Researcher: The target is a bacterial PIN domain-containing protein.

Target sequence: MRFLIDTHTFLWFVNDSSQLSDTARFILESEVDLWISSASLWEIAIKVSVKKLTLPQPFDLFITNQLELNEIETLYPSILHLNSLSELTFHHRDPFDRLIIAQAIVENVPIISTDSWFDTYAIQRIW

Starting binder sequence: SREKIEEEVTISIVFILLLADYLAVYGIGDKEAYEEAAEMVGDLMKEYVKGNLKKAVEILKGVVDYAEENELDNVLGLLKDLLEKLEEVA

All structures and outcomes here are computed predictions, not measurements.

Does V14A give this binder better affinity for the target than the starting design has?

Modeller: Yes, far better predicted affinity, so this mutant becomes the incumbent. Val14, in the binder's first helix, lies against the target's Trp42, Pro77, Leu82 and Leu99. Alanine keeps only Trp42 and Pro77. Elsewhere, binder Thr10 gains target Ile79 and binder Ile11 gains target Tyr76, while binder Tyr48 loses Leu82. The smaller side chain probably lets the helix settle more comfortably.

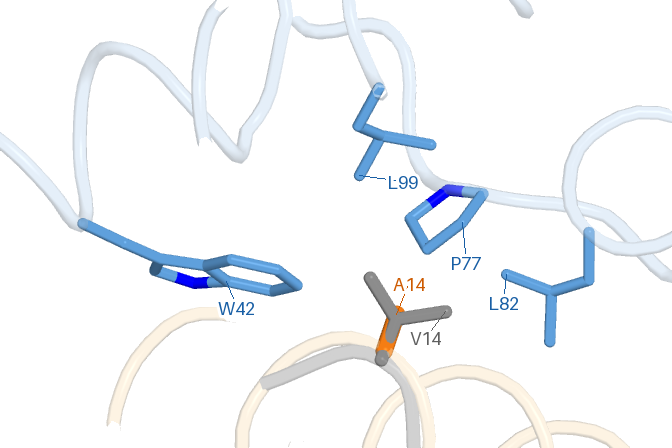
V14A, with the old side chain in gray, the new one in orange, and target Trp42, Pro77, Leu82 and Leu99 in blue. The close-ups each come from a single predicted structure, whose polar contacts are dashed; the text goes by what most predictions agree on, which may be fewer bonds.

Researcher: Is complex formation favoured or disfavoured by L19S+M45K?

Modeller: Strongly disfavoured in the prediction, so the incumbent stays. Binder Leu19 covers target Ile46, and Met45, in the second helix, rests on target Leu82, Leu85 and Ser86. The mutant cannot be placed reliably on the target, so its contacts are unknown. Putting polar groups on two largely hydrophobic patches is a plausible cause, though either edit could dominate.

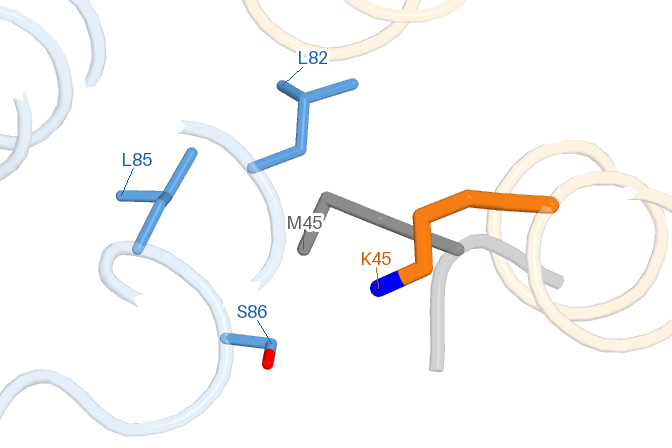
The M45K edit with target Leu82, Leu85 and Ser86.

Researcher: Would I11V+D21M hurt the binder's grip?

Modeller: Yes, it is expected to weaken binding greatly, and it is dropped. Both edits lie in the first helix. Valine keeps target Trp42 and Pro77 but falls short of Tyr76. Methionine still meets target Pro95 but cannot replace the salt bridge from binder Asp21 to target Arg98. Either loss may matter.

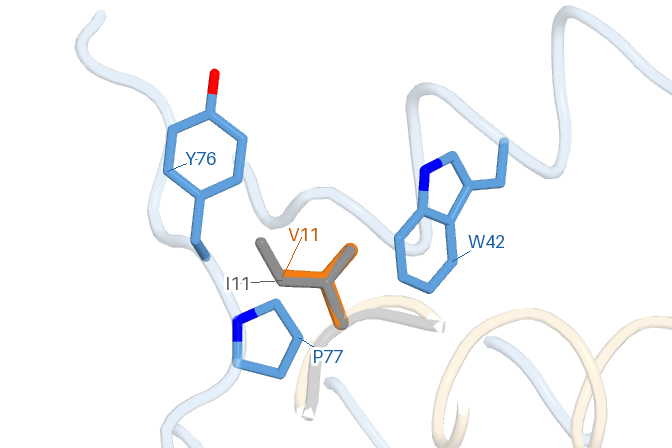
I11V beside target Trp42, Tyr76 and Pro77.

Researcher: In terms of binding, is I11H+D21E an improvement or a regression?

Modeller: A predicted improvement, and both edits are carried forward. Binder His11 lies against target Tyr76 and Pro77, giving up isoleucine's contact with Trp42. Binder Glu21 preserves both the packing on target Pro95 and the salt bridge to Arg98. Its extra length may suit that charge pair, but the contacts show no obvious gain, and neither edit can take sole credit.

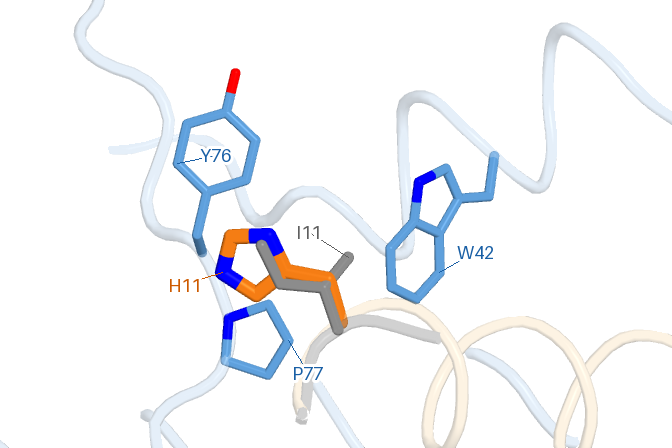
I11H with target Trp42, Tyr76 and Pro77.

Researcher: Does E8M+H11V give better affinity than the incumbent has?

Modeller: No, poorer predicted affinity, so neither edit is kept. Binder position 8, in the first helix, has no lasting contact with the target as glutamate or methionine. Valine at 11 trades target Tyr76 for Trp42 and keeps Pro77. Both valine mutants so far lose Tyr76, which suggests that contact is useful, although each carries another edit.

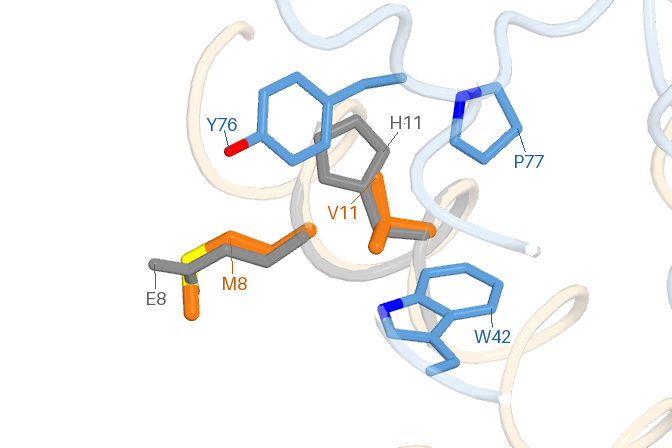
H11V and E8M, shown with target Trp42, Tyr76 and Pro77.

Researcher: Does L18K favour or disfavour complex formation?

Modeller: It is predicted to disfavour it, and leucine stays. Binder Leu18, in the first helix, sits among the target's Trp42, Pro95, Phe96 and Leu99. Lysine loses Trp42 and Leu99, reaches Leu85 and forms a hydrogen bond to the Pro95 backbone, while binder Ile28 picks up target Val50. It also brings a positive charge near target Arg98. Repulsion and the lost hydrophobic packing probably outweigh the gains.

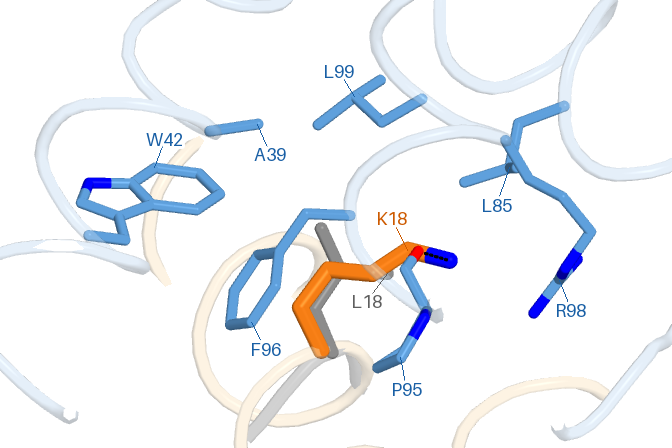
L18K among target Trp42, Leu85, Pro95, Phe96, Arg98 and Leu99.

Researcher: Would T10Y loosen the binder's hold on the target?

Modeller: Yes, modelled binding is much weaker, and the incumbent stands. Binder Thr10, in the first helix, fits against target Ser78, Ile79 and Leu82. With tyrosine, no dependable bound arrangement emerges. The ring may simply be too large for a space that accommodates threonine, but there are no new contacts to confirm that.

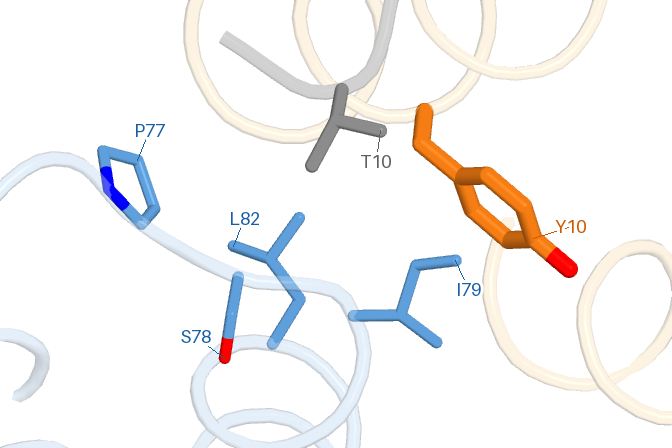
T10Y with target Pro77, Ser78, Ile79 and Leu82.

Researcher: Is L18N an improvement or a regression over the incumbent?

Modeller: A regression in predicted binding, so it is set aside. Asparagine retains target Trp42 and Phe96 but loses Pro95 and Leu99. Since a neutral polar residue falls behind here as lysine does, charge is unlikely to be the whole explanation. This patch appears to prefer a hydrophobic side chain that fills it.

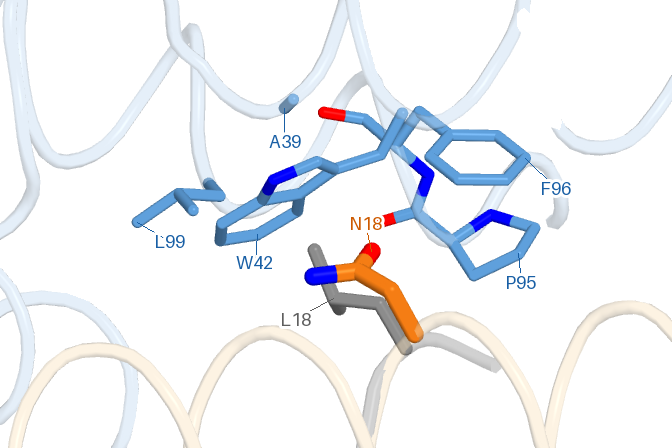
L18N among target Ala39, Trp42, Pro95, Phe96 and Leu99.

Researcher: Does F15V+Y48H raise affinity for the target?

Modeller: No, computed affinity is far poorer, and both edits are dropped. Binder position 15, in the first helix, touches target Trp42 with either side chain. In the second helix, Tyr48 only grazes target Ile79, whereas histidine packs against it. Those contacts don't explain the drop. Valine may cover less of the tryptophan than phenylalanine does, but its effect isn't isolated.

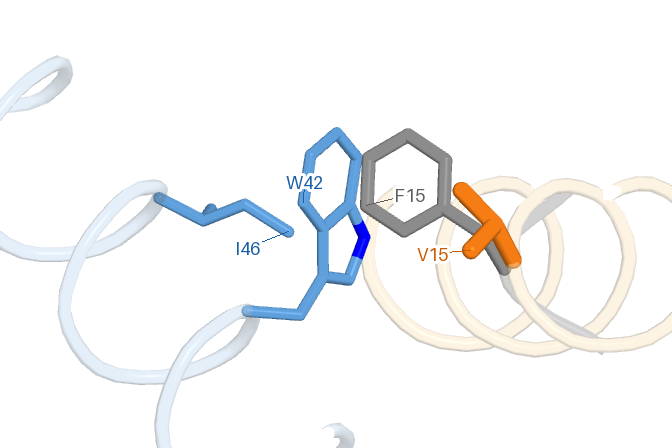
F15V beside target Trp42 and Ile46.

Researcher: Is complex formation favoured or disfavoured by H11I+V49I?

Modeller: Disfavoured, according to the prediction, so the incumbent is unchanged. Isoleucine at 11 regains target Trp42 while keeping Tyr76 and Pro77. Binder Val49, in the second helix, meets target Ile79, Leu82 and Asn83, and isoleucine there loses Ile79 despite being larger. That hints at a poorer fit, though the pair shares the result.

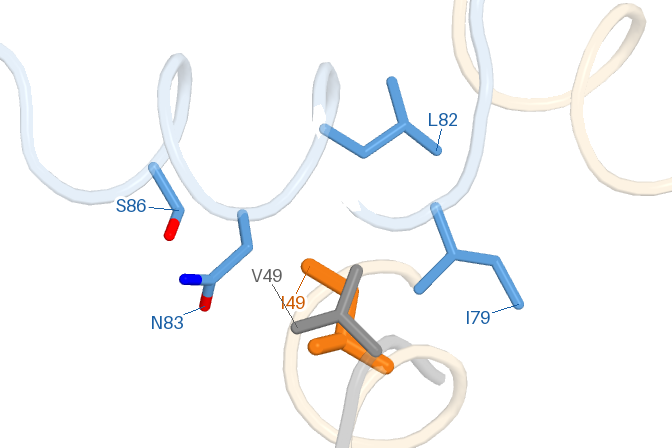
V49I with target Ile79, Leu82, Asn83 and Ser86.

Researcher: Would Y26L+V49M hurt the binder's grip?

Modeller: Yes, it is predicted to weaken binding sharply, and it is not kept. Binder Tyr26, late in the first helix, just brushes target Asp94, while leucine rests on Lys52. Binder Tyr22 gains target Pro95, and binder Ile28 gains target Val50. Methionine at 49, however, loses target Ile79 just as isoleucine does. Valine may suit that spot best, but Y26L could also contribute.

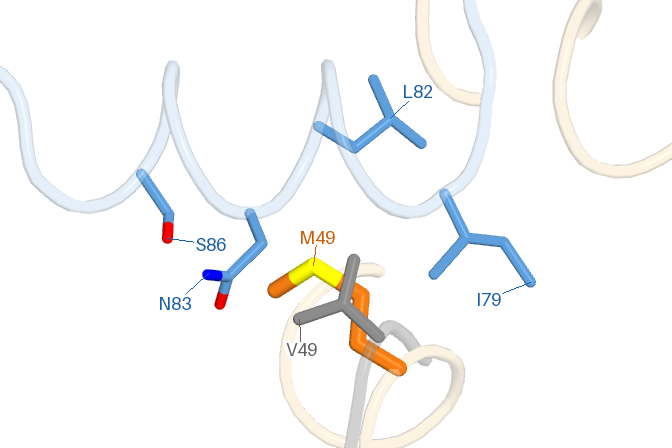
V49M with target Ile79, Leu82, Asn83 and Ser86.

Researcher: For binding, is H11I+F15L a step forward or back?

Modeller: A predicted step back, so the incumbent remains. Isoleucine again adds target Trp42 to Tyr76 and Pro77, and leucine at 15 still touches Trp42. No lost partner accounts for the result. An aromatic ring may pack against the tryptophan better than an aliphatic chain, which would also fit the mutant containing F15V.

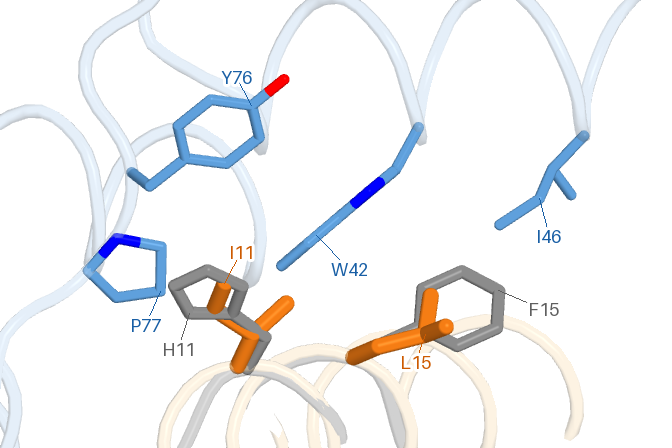
H11I and F15L with target Trp42, Ile46, Tyr76 and Pro77.

Researcher: Does M45Q give better affinity than the incumbent has?

Modeller: No, far poorer predicted affinity, and methionine stays. Binder Met45 spans target Leu82, Leu85 and Ser86. Glutamine keeps only Leu82, adding a hydrogen bond to its backbone, and binder Thr10 loses target Ile79. The two side chains are similar in length, so the likely problem is polarity, with the hydrogen bond failing to repay the lost packing. That also fits the mutant containing M45K.

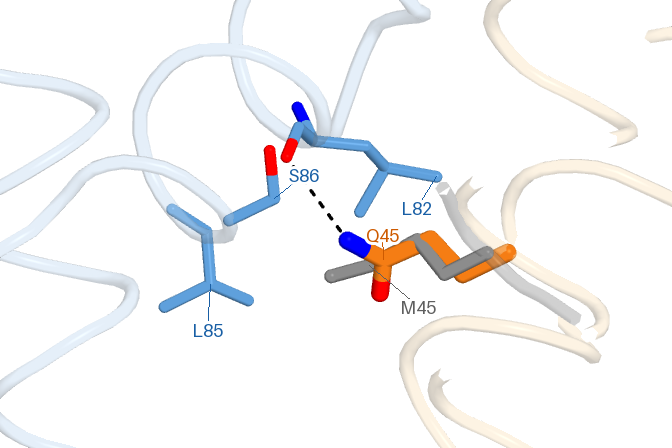
M45Q beside target Leu82, Leu85 and Ser86.

Researcher: Does L23F+Y26E favour or disfavour the complex?

Modeller: It is predicted to favour it, and this mutant becomes the incumbent. Binder Leu23, in the first helix, has no steady partner, and phenylalanine only skims target Ile46. Glutamate at 26 exchanges a glancing contact with target Asp94 for a salt bridge to Lys52. Binder Phe15 also gains Ile46. The charge pair is an attractive explanation, but the added packing may help too.

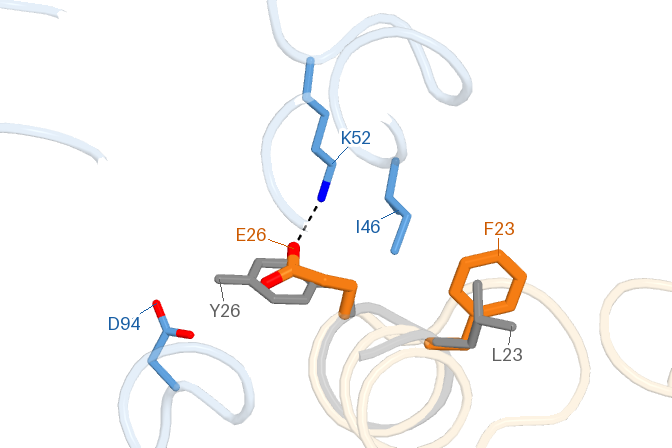
Y26E and L23F with target Ile46, Lys52 and Asp94.

Researcher: Would H11I alone hurt the binder's grip?

Modeller: No, binding is expected to hold about steady, and the incumbent keeps histidine. Binder His11 now forms a hydrogen bond to the backbone of target Pro77. Isoleucine gives that up but adds target Trp42, while binder Phe15 loses target Ile46. The changes seem to balance. This suggests that V49I and F15L drove their earlier setbacks, and that D21E helped its pair, although the surrounding sequence now differs.

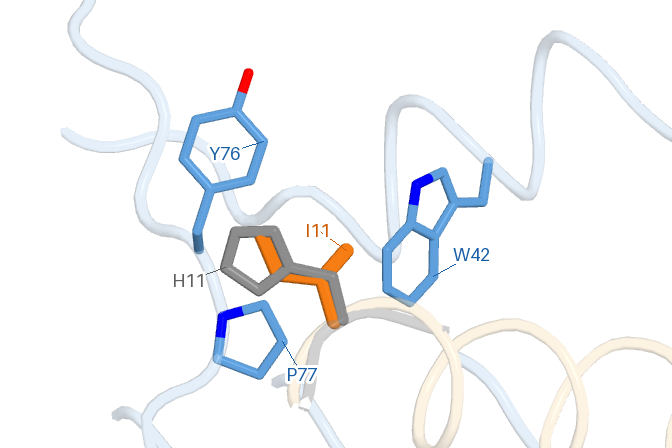
H11I beside target Trp42, Tyr76 and Pro77.

Researcher: Is Y22V an improvement or a regression in binding?

Modeller: A modelled regression, so tyrosine stays. Binder Tyr22, in the first helix, stretches across target Ile46, Lys47 and Phe96. Valine no longer reaches Lys47, and binder Phe15 loses Ile46. The long ring probably covers this surface more fully and may support the packing next to it.

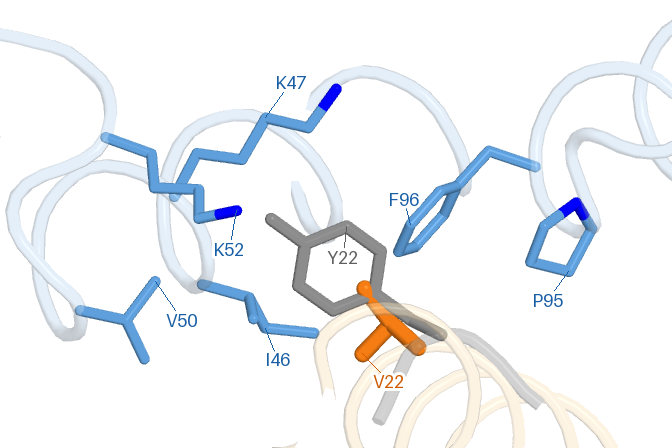
Y22V with target residues including Ile46, Lys47 and Phe96.

Researcher: Does A14Y give the binder better affinity?

Modeller: No, computed affinity is far poorer, and alanine stays. Tyrosine keeps target Trp42 and Pro77, adds Leu82, Leu85 and Leu99, and forms a hydrogen bond to the Leu99 backbone. But binder His11 loses its hydrogen bond to Pro77, binder Leu18 loses Leu99, and binder Val49 loses target Asn83. As with valine, bulk here seems to gain local contacts at the expense of the overall fit.

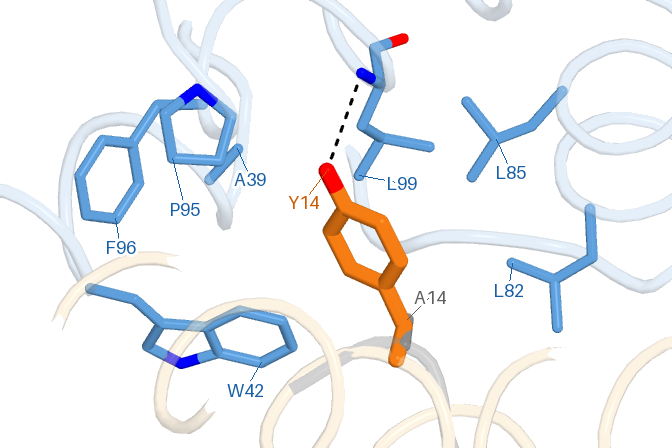
A14Y among target residues including Trp42, Leu82, Leu85 and Leu99.

Researcher: Is complex formation favoured or disfavoured by F15N+Y22M?

Modeller: Heavily disfavoured in the prediction, so neither edit is kept. Asparagine at 15 touches target Trp42 and forms a hydrogen bond to it, but loses Ile46. Methionine at 22 keeps target Ile46 and Phe96 but loses Lys47. Binder Ala14 and Leu18 both come off Trp42, with Leu18 gaining target Ala39. Disrupted packing around the tryptophan is a plausible cause, though the edits can't be separated.

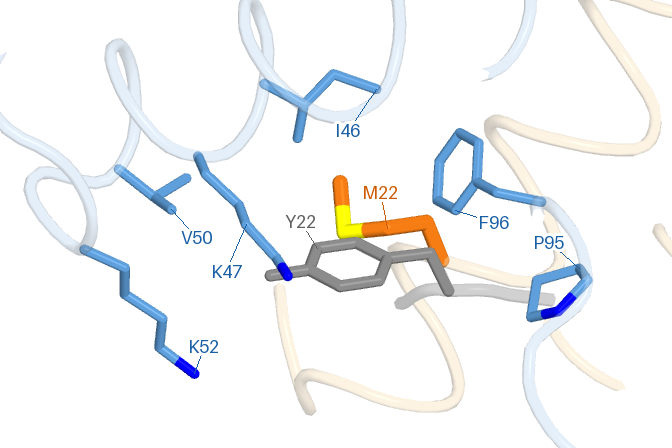
Y22M with target residues including Ile46, Lys47 and Phe96.

Researcher: Which design comes out best overall?

Modeller: The one carrying I11H+V14A+D21E+L23F+Y26E. It is predicted to bind far better than the start, and its interface is modelled with confidence.

Its sequence: SREKIEEEVTHSIAFILLLAEYFAVEGIGDKEAYEEAAEMVGDLMKEYVKGNLKKAVEILKGVVDYAEENELDNVLGLLKDLLEKLEEVA

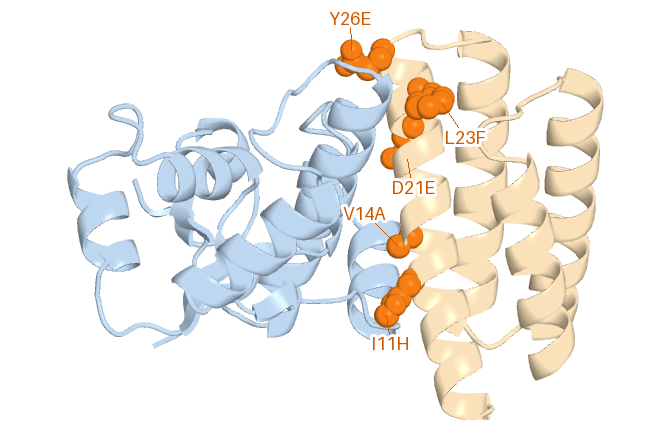
The whole final complex, with the target in pale blue, the binder in pale orange, and side chains that differ from the start as orange spheres.

Researcher: What does this target want from a binder?

Modeller: The predictions favour a hydrophobic centre spread over two helices. On the first, binder Phe15, Leu18, Leu19 and Tyr22 cover the target surface around Trp42, Ile46, Phe96 and Leu99, with leucine preferred at 18 and aromatic rings at 22 and probably 15. On the second, Met45 and a compact Val49 cover the patch around target Leu82.

They also favour small side chains at binder positions 14 and 10, namely alanine and threonine. Position 11 accepts histidine or isoleucine, both of which reach target Tyr76. Glutamates at 21 and 26 pair with target Arg98 and Lys52, though each arrives alongside another edit.

The changes to avoid are bulk at 10 or 14, polar residues at 18 or 45, shortening 22 and, less certainly, enlarging 49 or removing the charge at 21. In these predictions, an extra hydrogen bond does not make up for disturbing the hydrophobic packing.